An aspartate just short of the end of the chain was the most distinctive residue of this site, offering a charged hydrogen-bond acceptor beside a patch of prolines and alanines. The target was an ANTAR domain-containing protein from Actinomycetota, possibly a single domain of it, and the binder was a nanobody.

Target: MEEEAMVAMERLLAVTEASYERRAQLQHALESRIMIEQAKGIVAERYRLGVDEAFEAIRRASRTNRMKLHDLAGRIRPGEPTPPELAALLDV

Starting nanobody: EVQLVESGGGLVQAGGSLRLSCAASGSISGVNAVGWYRQAPGKQRVVVASITRRGRLEYSNSVKGRFTISRDNAKNTVYLQMNSLKPEDTAVYYCWLLKNLTVAYWGQGTQVTVSS

Co-folded model of the target and the binder:
Amino acid sequence: MEEEAMVAMERLLAVTEASYERRAQLQHALESRIMIEQAKGIVAERYRLGVDEAFEAIRRASRTNRMKLHDLAGRIRPGEPTPPELAALLDV
Amino acid sequence: EVQLVESGGGLVQAGGSLRLSCAASGSISGVNAVGWYRQAPGKQRVVVASITRRGRLEYSNSVKGRFTISRDNAKNTVYLQMNSLKPEDTAVYYCWLLKNLTVAYWGQGTQVTVSS
Repeated sequence: MEEEAMVAMERLLAVTEASYERRAQLQHALESRIMIEQAKGIVAERYRLGVDEAFEAIRRASRTNRMKLHDLAGRIRPGEPTPPELAALLDV
Repeated sequence: EVQLVESGGGLVQAGGSLRLSCAASGSISGVNAVGWYRQAPGKQRVVVASITRRGRLEYSNSVKGRFTISRDNAKNTVYLQMNSLKPEDTAVYYCWLLKNLTVAYWGQGTQVTVSS
């Protein structure tokens, strides 16, 4: 119960909390990446585009409609209509 | 500004049919897309069907083969023919159109209730 033991306990708690926050941040980044990569593939297949072209279309639609890229990508799913904002942009 | 007015909703038994109409106050021949969304109680508004200016049709898998979107540019009207209705189709249906790639217009919605 010395002052050194209290300092060690506080450091351990801080490291533990930082580890949980780091893990949560990495999990969110992975989930966002997975969603975006899936959306790129779906759009590329539906519109016969290269993957880079599909990504640029998704990015442009997100900027035009003031949406986060992750939110638009999440609306691009198998079995669901292409978000009409994106479909309209790709209607060439 | 374009105003959209939906009609044709109501109560229908499962297996029945309804035809929704959406009258636009202006020309729809040049708009980039038209579509139908629906919102079930406690859920997010989602796309059911859409048609682009060049005629690309898309449907949710949950309605494919049962619902048909169409438009009549001469009457400035969008339709949703709903066949083989199921209780899970119960929702407020919203007409939607997109002009100039960036300007969305929404109707007030029409209730569709499918009883078992």

All structures and binding changes here were computational predictions, not observations. Numbering runs sequentially along each chain, with no antibody scheme, and mutations always refer to the binder. Each variant was built from and compared with the incumbent, the best design up to that point.

Initially, the binder's CDR2 met the target's Asp91, Val92, Tyr47 and Thr82. Its framework covered target Gly79 to Pro81 and Pro84, while CDR3 reached target Thr64, Pro84 and Ala88.

## Variant 1

Arg56Leu + Thr102Arg changed a CDR2 residue resting against target Tyr47 and a CDR3 residue touching target Thr64. The result was a large predicted loss. No reliable binding arrangement emerged, so neither new side chain could be assigned contacts or blame.

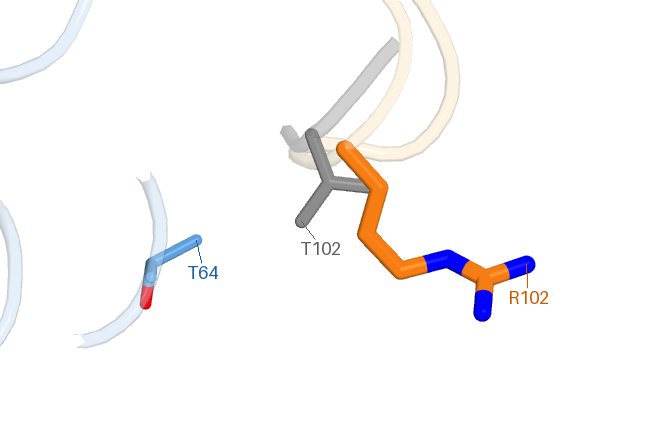
Thr102Arg near target Thr64, overlaid on the earlier pose, with the old side chain gray, the new one orange and target residues blue. These views use one predicted model apiece and draw its polar contacts as dashes; the text counts only contacts that most of the models share.

## Variant 2

Arg54Leu + Leu101Ile replaced the CDR2 arginine that hydrogen-bonded to the target's Asp91 and Val92, and the CDR3 leucine lying against its Ala88. Predicted affinity fell sharply, and the complex could not be placed with confidence. Leucine has no side-chain donor, which may have mattered at the target's polar tail.

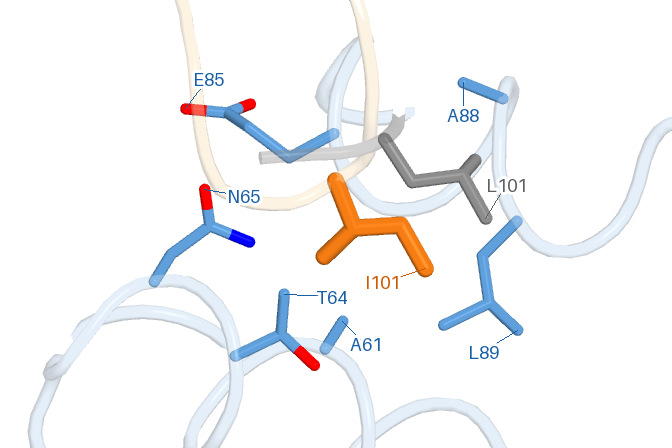
Leu101Ile near target Thr64, Ala88 and Leu89, overlaid on the earlier pose.

## Variant 3

In Glu58Gly + Leu98Tyr + Leu101Ile, the CDR2 glutamate had hydrogen-bonded to target Tyr47 and Thr82. CDR3's Leu98 had grazed target Pro84, Glu85 and Ala88, and Leu101 had contacted Ala88. The trio was predicted to be strongly deleterious, again without a trustworthy pose. Deleting the glutamate's side-chain bonds was a plausible contributor.

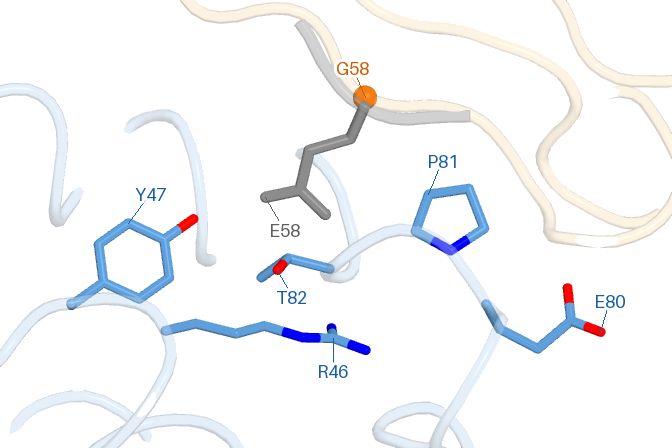
Glu58Gly near target Arg46, Tyr47 and Thr82, overlaid on the earlier pose.

## Variant 4

Arg53Lys + Leu57Ile altered two CDR2 positions. Arg53 had bonded to target Asp91 through its backbone, while Leu57 had no stable target contact. Predicted affinity rose, and both mutations entered the incumbent. Lys53 kept the backbone bond and Ile57 still made no lasting contact, leaving the gain unexplained.

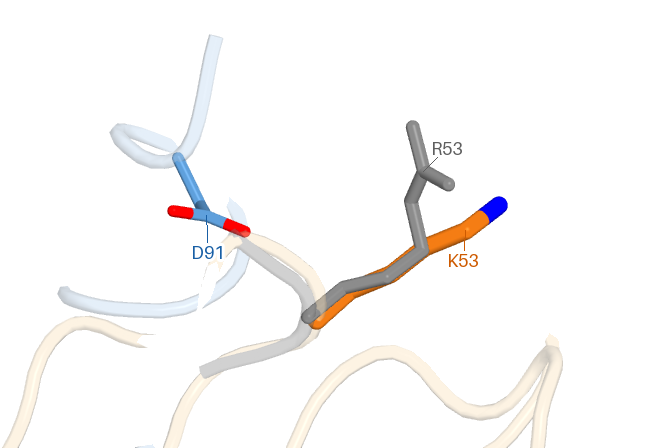
Arg53Lys beside target Asp91.

## Variant 5

Thr52Lys + Arg56Leu removed a CDR2 threonine that touched target Ala87 and hydrogen-bonded to Asp91. It also removed the arginine beside target Tyr47, which now bonded to the backbone of target Arg46 too. A large predicted loss followed, with no dependable pose. Lysine could in principle pair with aspartate, but may have been too long here, and the recurring Leu56 was equally suspect.

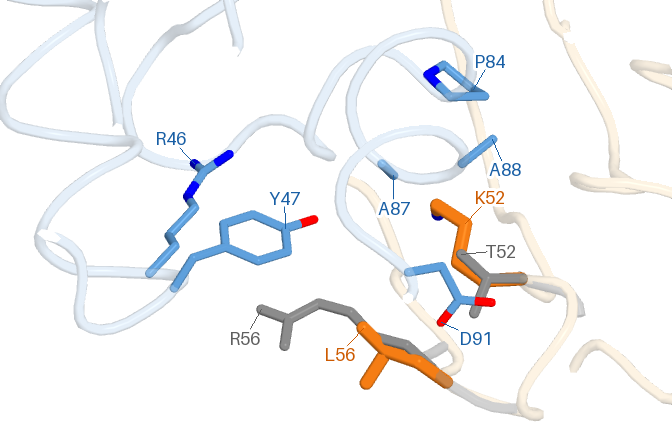
Thr52Lys and Arg56Leu near target Tyr47, Ala87 and Asp91, overlaid on the earlier pose.

## Variant 6

Asn32Ile + Arg56Lys + Leu101Pro involved all three CDRs. Asn32 had brushed target Ala88, Leu101 had leaned on it, and Arg56 had engaged target Arg46 and Tyr47. Predicted affinity dropped steeply.

The binder shifted. Ile32 met target Ala88 and Pro101 reached target Thr64 and Leu89, but Lys56 only skimmed target Asp91, and the binder's Thr52 lost its bond to that aspartate. Positive charge at 56 was apparently insufficient to hold the pose in this combination.

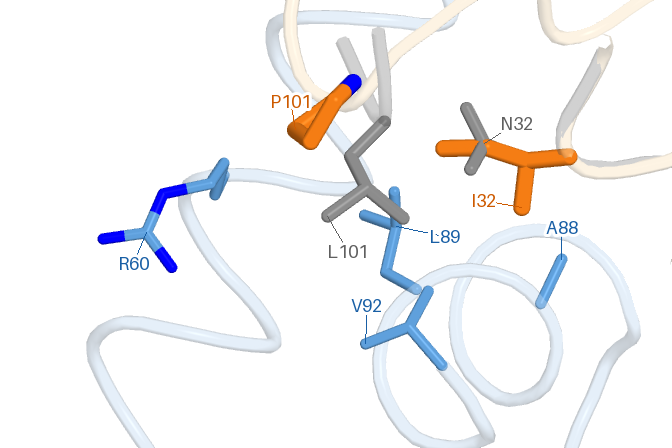
Leu101Pro and Asn32Ile near target Ala88 and Leu89, with the old binder overlaid on the new pose.

## Variant 7

Ala33Val + Lys53Arg + Ala104Ser changed a CDR1 alanine that scarcely reached target Pro84 and Ala88, the lysine backbone-bonded to target Asp91, and a CDR3 alanine without steady contact. The combination was predicted to be beneficial and became the incumbent, with Ile57 retained.

Val33 settled against target Pro84 and Ala88, and the binder's Trp96 gained contact with target Glu85. Arg53 kept the backbone bond, while Ser104 stayed off the interface. Valine's extra methyl groups probably filled nonpolar space, although that mutation was not tested alone.

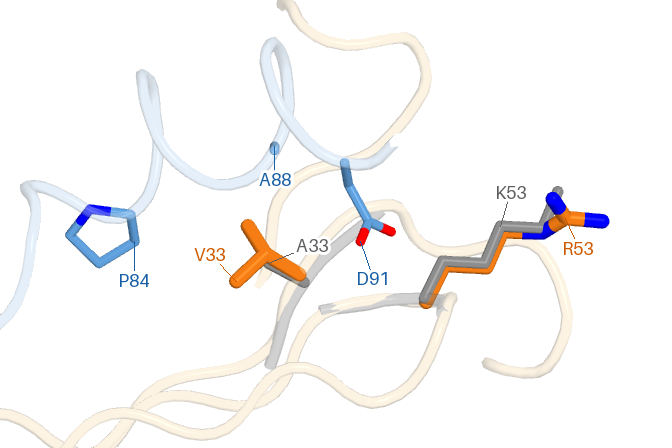
Ala33Val and Lys53Arg with target Pro84, Ala88 and Asp91.

## Variant 8

Arg54Trp + Thr102His put aromatic rings in place of the arginine bonded to target Asp91 and Val92 and the threonine against target Thr64. This gave a large predicted loss. Both rings kept the same neighbors, but the bond to Val92 disappeared, as did those from the binder's Arg53 and Arg56 to target Asp91 and Arg46. Surface contact seemed a poor substitute for hydrogen bonding.

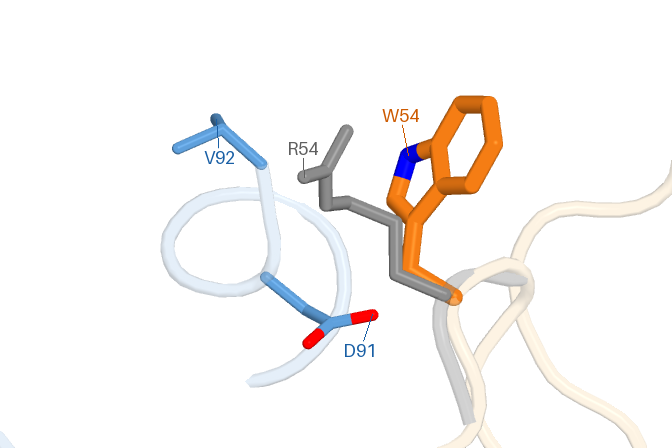
Arg54Trp beside target Asp91 and Val92.

## Variant 9

Val33Ala + Lys99His + Leu101Arg altered both residues covering target Ala88, with Val33 also covering Pro84, plus a CDR3 lysine lacking steady contact. Predicted affinity fell a long way. Ala33 hardly reached its partners, His99 remained unengaged, and Arg101 only brushed target Thr64 and Asn65. Uncovering the nonpolar patch was the likely cost.

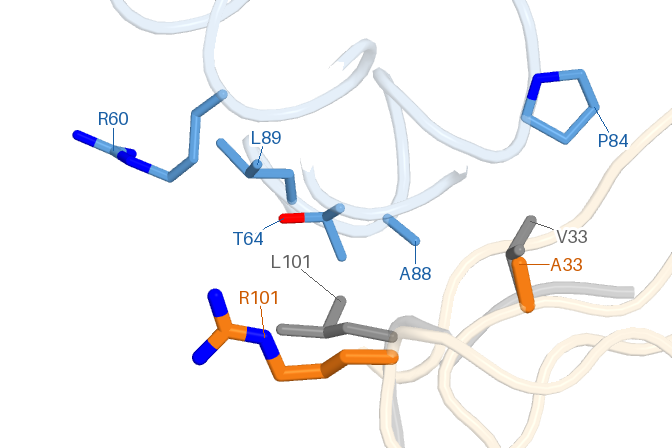
Leu101Arg and Val33Ala near target Thr64, Pro84 and Ala88.

## Variant 10

Arg53Ser + Leu101Gly + Thr102Gly shortened residues contacting target Asp91, Ala88 and Thr64, respectively. The set was predicted to be highly deleterious. Ser53 added a hydrogen bond to Asp91, but the glycines made almost no contact. Lost packing and a more flexible CDR3 probably outweighed the new bond.

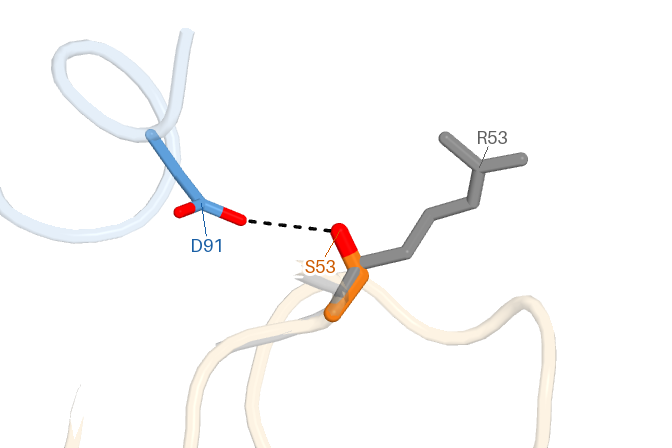
Arg53Ser beside target Asp91.

## Variant 11

Arg56Tyr + Leu101Ile exchanged the arginine at target Arg46 and Tyr47 and the leucine at target Ala88. The outcome was a predicted loss. Tyr56 still lay against Tyr47 but lacked the bond to Arg46, and the binder's Glu58 lost its bond to Tyr47. Ile101 contacted target Leu89 instead of Ala88. The thinner polar network or the altered leucine branching could have been responsible.

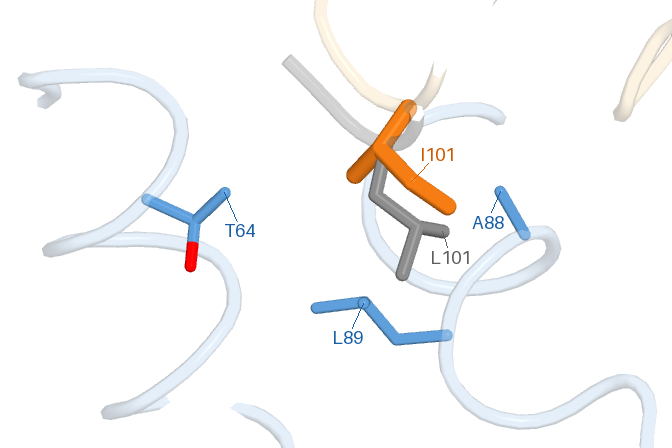
Leu101Ile near target Thr64, Ala88 and Leu89.

## Variant 12

Trp96His + Thr102Asn changed CDR3 residues lying against target Pro84 and Glu85, and against target Thr64, respectively. The pair was predicted to be neutral, and the incumbent stayed. His96 kept only Pro84, while Asn102 bonded to the Thr64 backbone and touched target Asn65. A small amide appeared compatible with this polar edge, though gains and losses may have canceled.

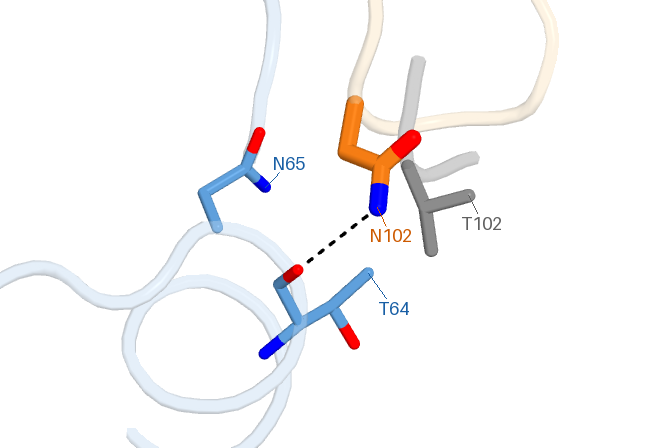
Thr102Asn with target Thr64 and Asn65.

## Variant 13

Asn32Leu + Val33Ala + Leu101Gly centered on target Ala88, which Asn32 had grazed and the other two had contacted firmly. Predicted affinity declined steeply. Leu32 and Ala33 made only glancing contact there, and Gly101 merely skimmed target Asn65. As in variant 9, stripping this patch was the probable cause.

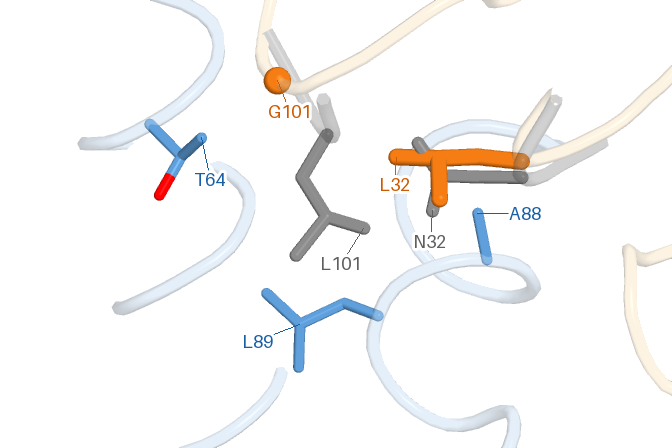
Leu101Gly and Asn32Leu near target Thr64, Ala88 and Leu89.

## Variant 14

Val33Ala + Arg54Thr + Leu101Trp replaced the same two partners of target Ala88 and the arginine spanning target Asp91 and Val92. The predicted loss was large. Trp101 covered Ala88 and target Leu89, and Thr54 bonded to Asp91, but Val92 was released and Ala33 made little contact. Added bulk in CDR3 seemingly could not offset the two shortened side chains.

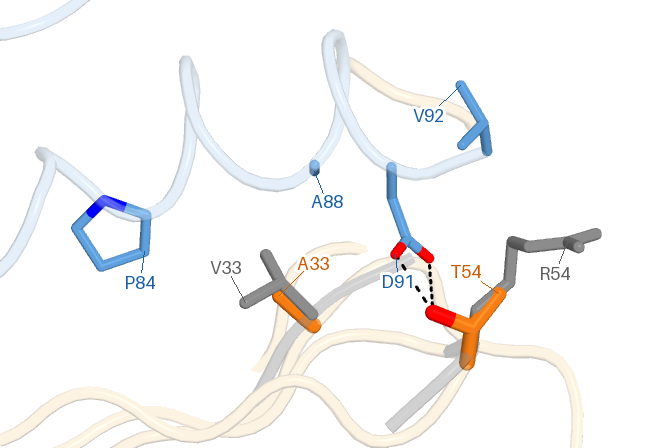
Arg54Thr and Val33Ala with target Pro84, Ala88, Asp91 and Val92.

## Variant 15

Ser50Tyr + Arg54Ala changed a CDR2 serine just within reach of target Pro84, along with the arginine at the target's tail. Predicted affinity fell. Tyr50 bonded to the backbone of target Thr82 and touched Pro84 and Ala87, while Ala54 kept only its backbone bond to target Asp91. The binder's Arg56 and Glu58 also lost bonds to target Arg46 and Tyr47. The ring may have disturbed its neighbors, or the missing arginine may have masked a benefit.

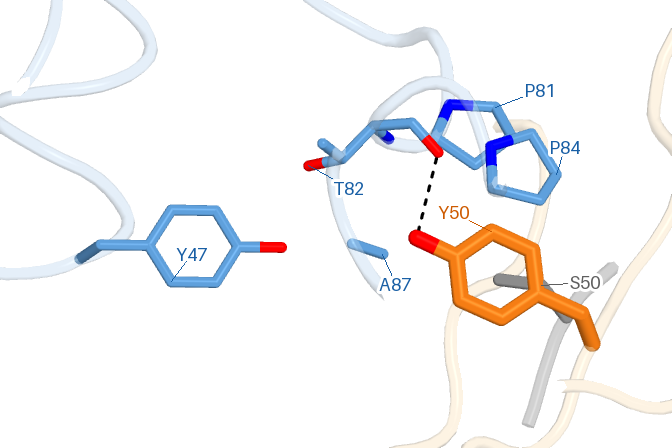
Ser50Tyr among target Thr82, Pro84 and Ala87.

## Variant 16

Thr52Ser + Arg53Tyr + Leu98Arg altered two residues bonded to target Asp91 and a leucine loosely touching target Asn65, Glu85 and Ala88. The model predicted a large loss. Both Asp91 bonds survived, and Arg98 bonded to Asn65 and lay along Glu85 and Ala88. However, Ser52 no longer reached target Ala87, and the binder's Val33 and Glu58 lost their Pro84 contact and Tyr47 bond, respectively. New peripheral contacts may have come at the center's expense.

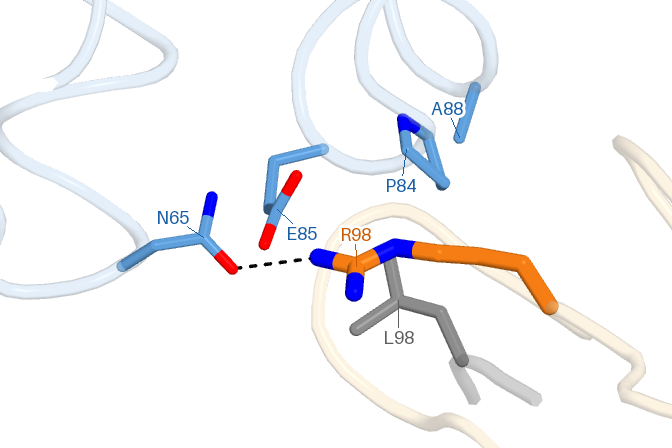
Leu98Arg near target Asn65, Glu85 and Ala88.

## What the target wanted

The best design was variant 7, with a large predicted gain over the start. It carried Ala33Val + Leu57Ile + Ala104Ser, position 53 having returned to arginine.

Final nanobody: EVQLVESGGGLVQAGGSLRLSCAASGSISGVNVVGWYRQAPGKQRVVVASITRRGRIEYSNSVKGRFTISRDNAKNTVYLQMNSLKPEDTAVYYCWLLKNLTVSYWGQGTQVTVSS

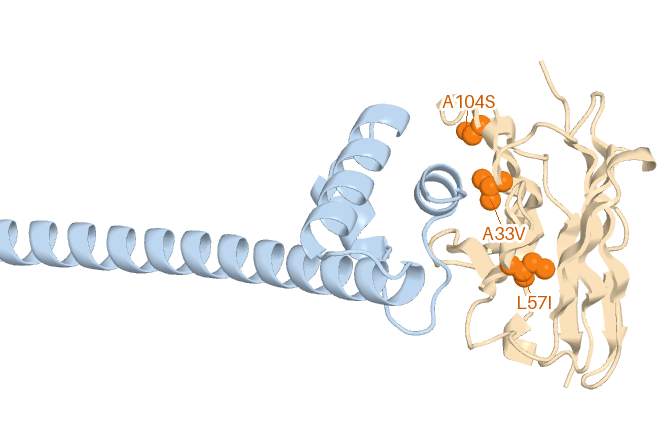
The final complex, with the target pale blue, the binder pale orange and side chains differing from the start as orange spheres.

Most mutations came in groups that never isolated them, so individual preferences remained inferences. At the target's Asp91 and Val92, the predictions favored a compact hydroxyl side chain at binder position 52, a backbone bond from 53, and arginine at 54. Around the target's Arg46, Tyr47 and Thr82, they favored the binder's Arg56 and Glu58, the latter forming a salt bridge to Arg46 in the final model.

Over the target's Pro84 and Ala88, they favored nonpolar cover from binder Val33 and Leu101, supported by Trp96. The binder's unchanged Val47, Ser60 and Asn61 held the stretch around target Pro81. Near target Thr64, a small polar residue suited position 102, with asparagine tolerated alongside His96.

The predictions argued against replacing the binder's Arg54, Arg56 or Leu101, shrinking Val33, or trading the CDR2 hydrogen-bond network for extra contacts elsewhere.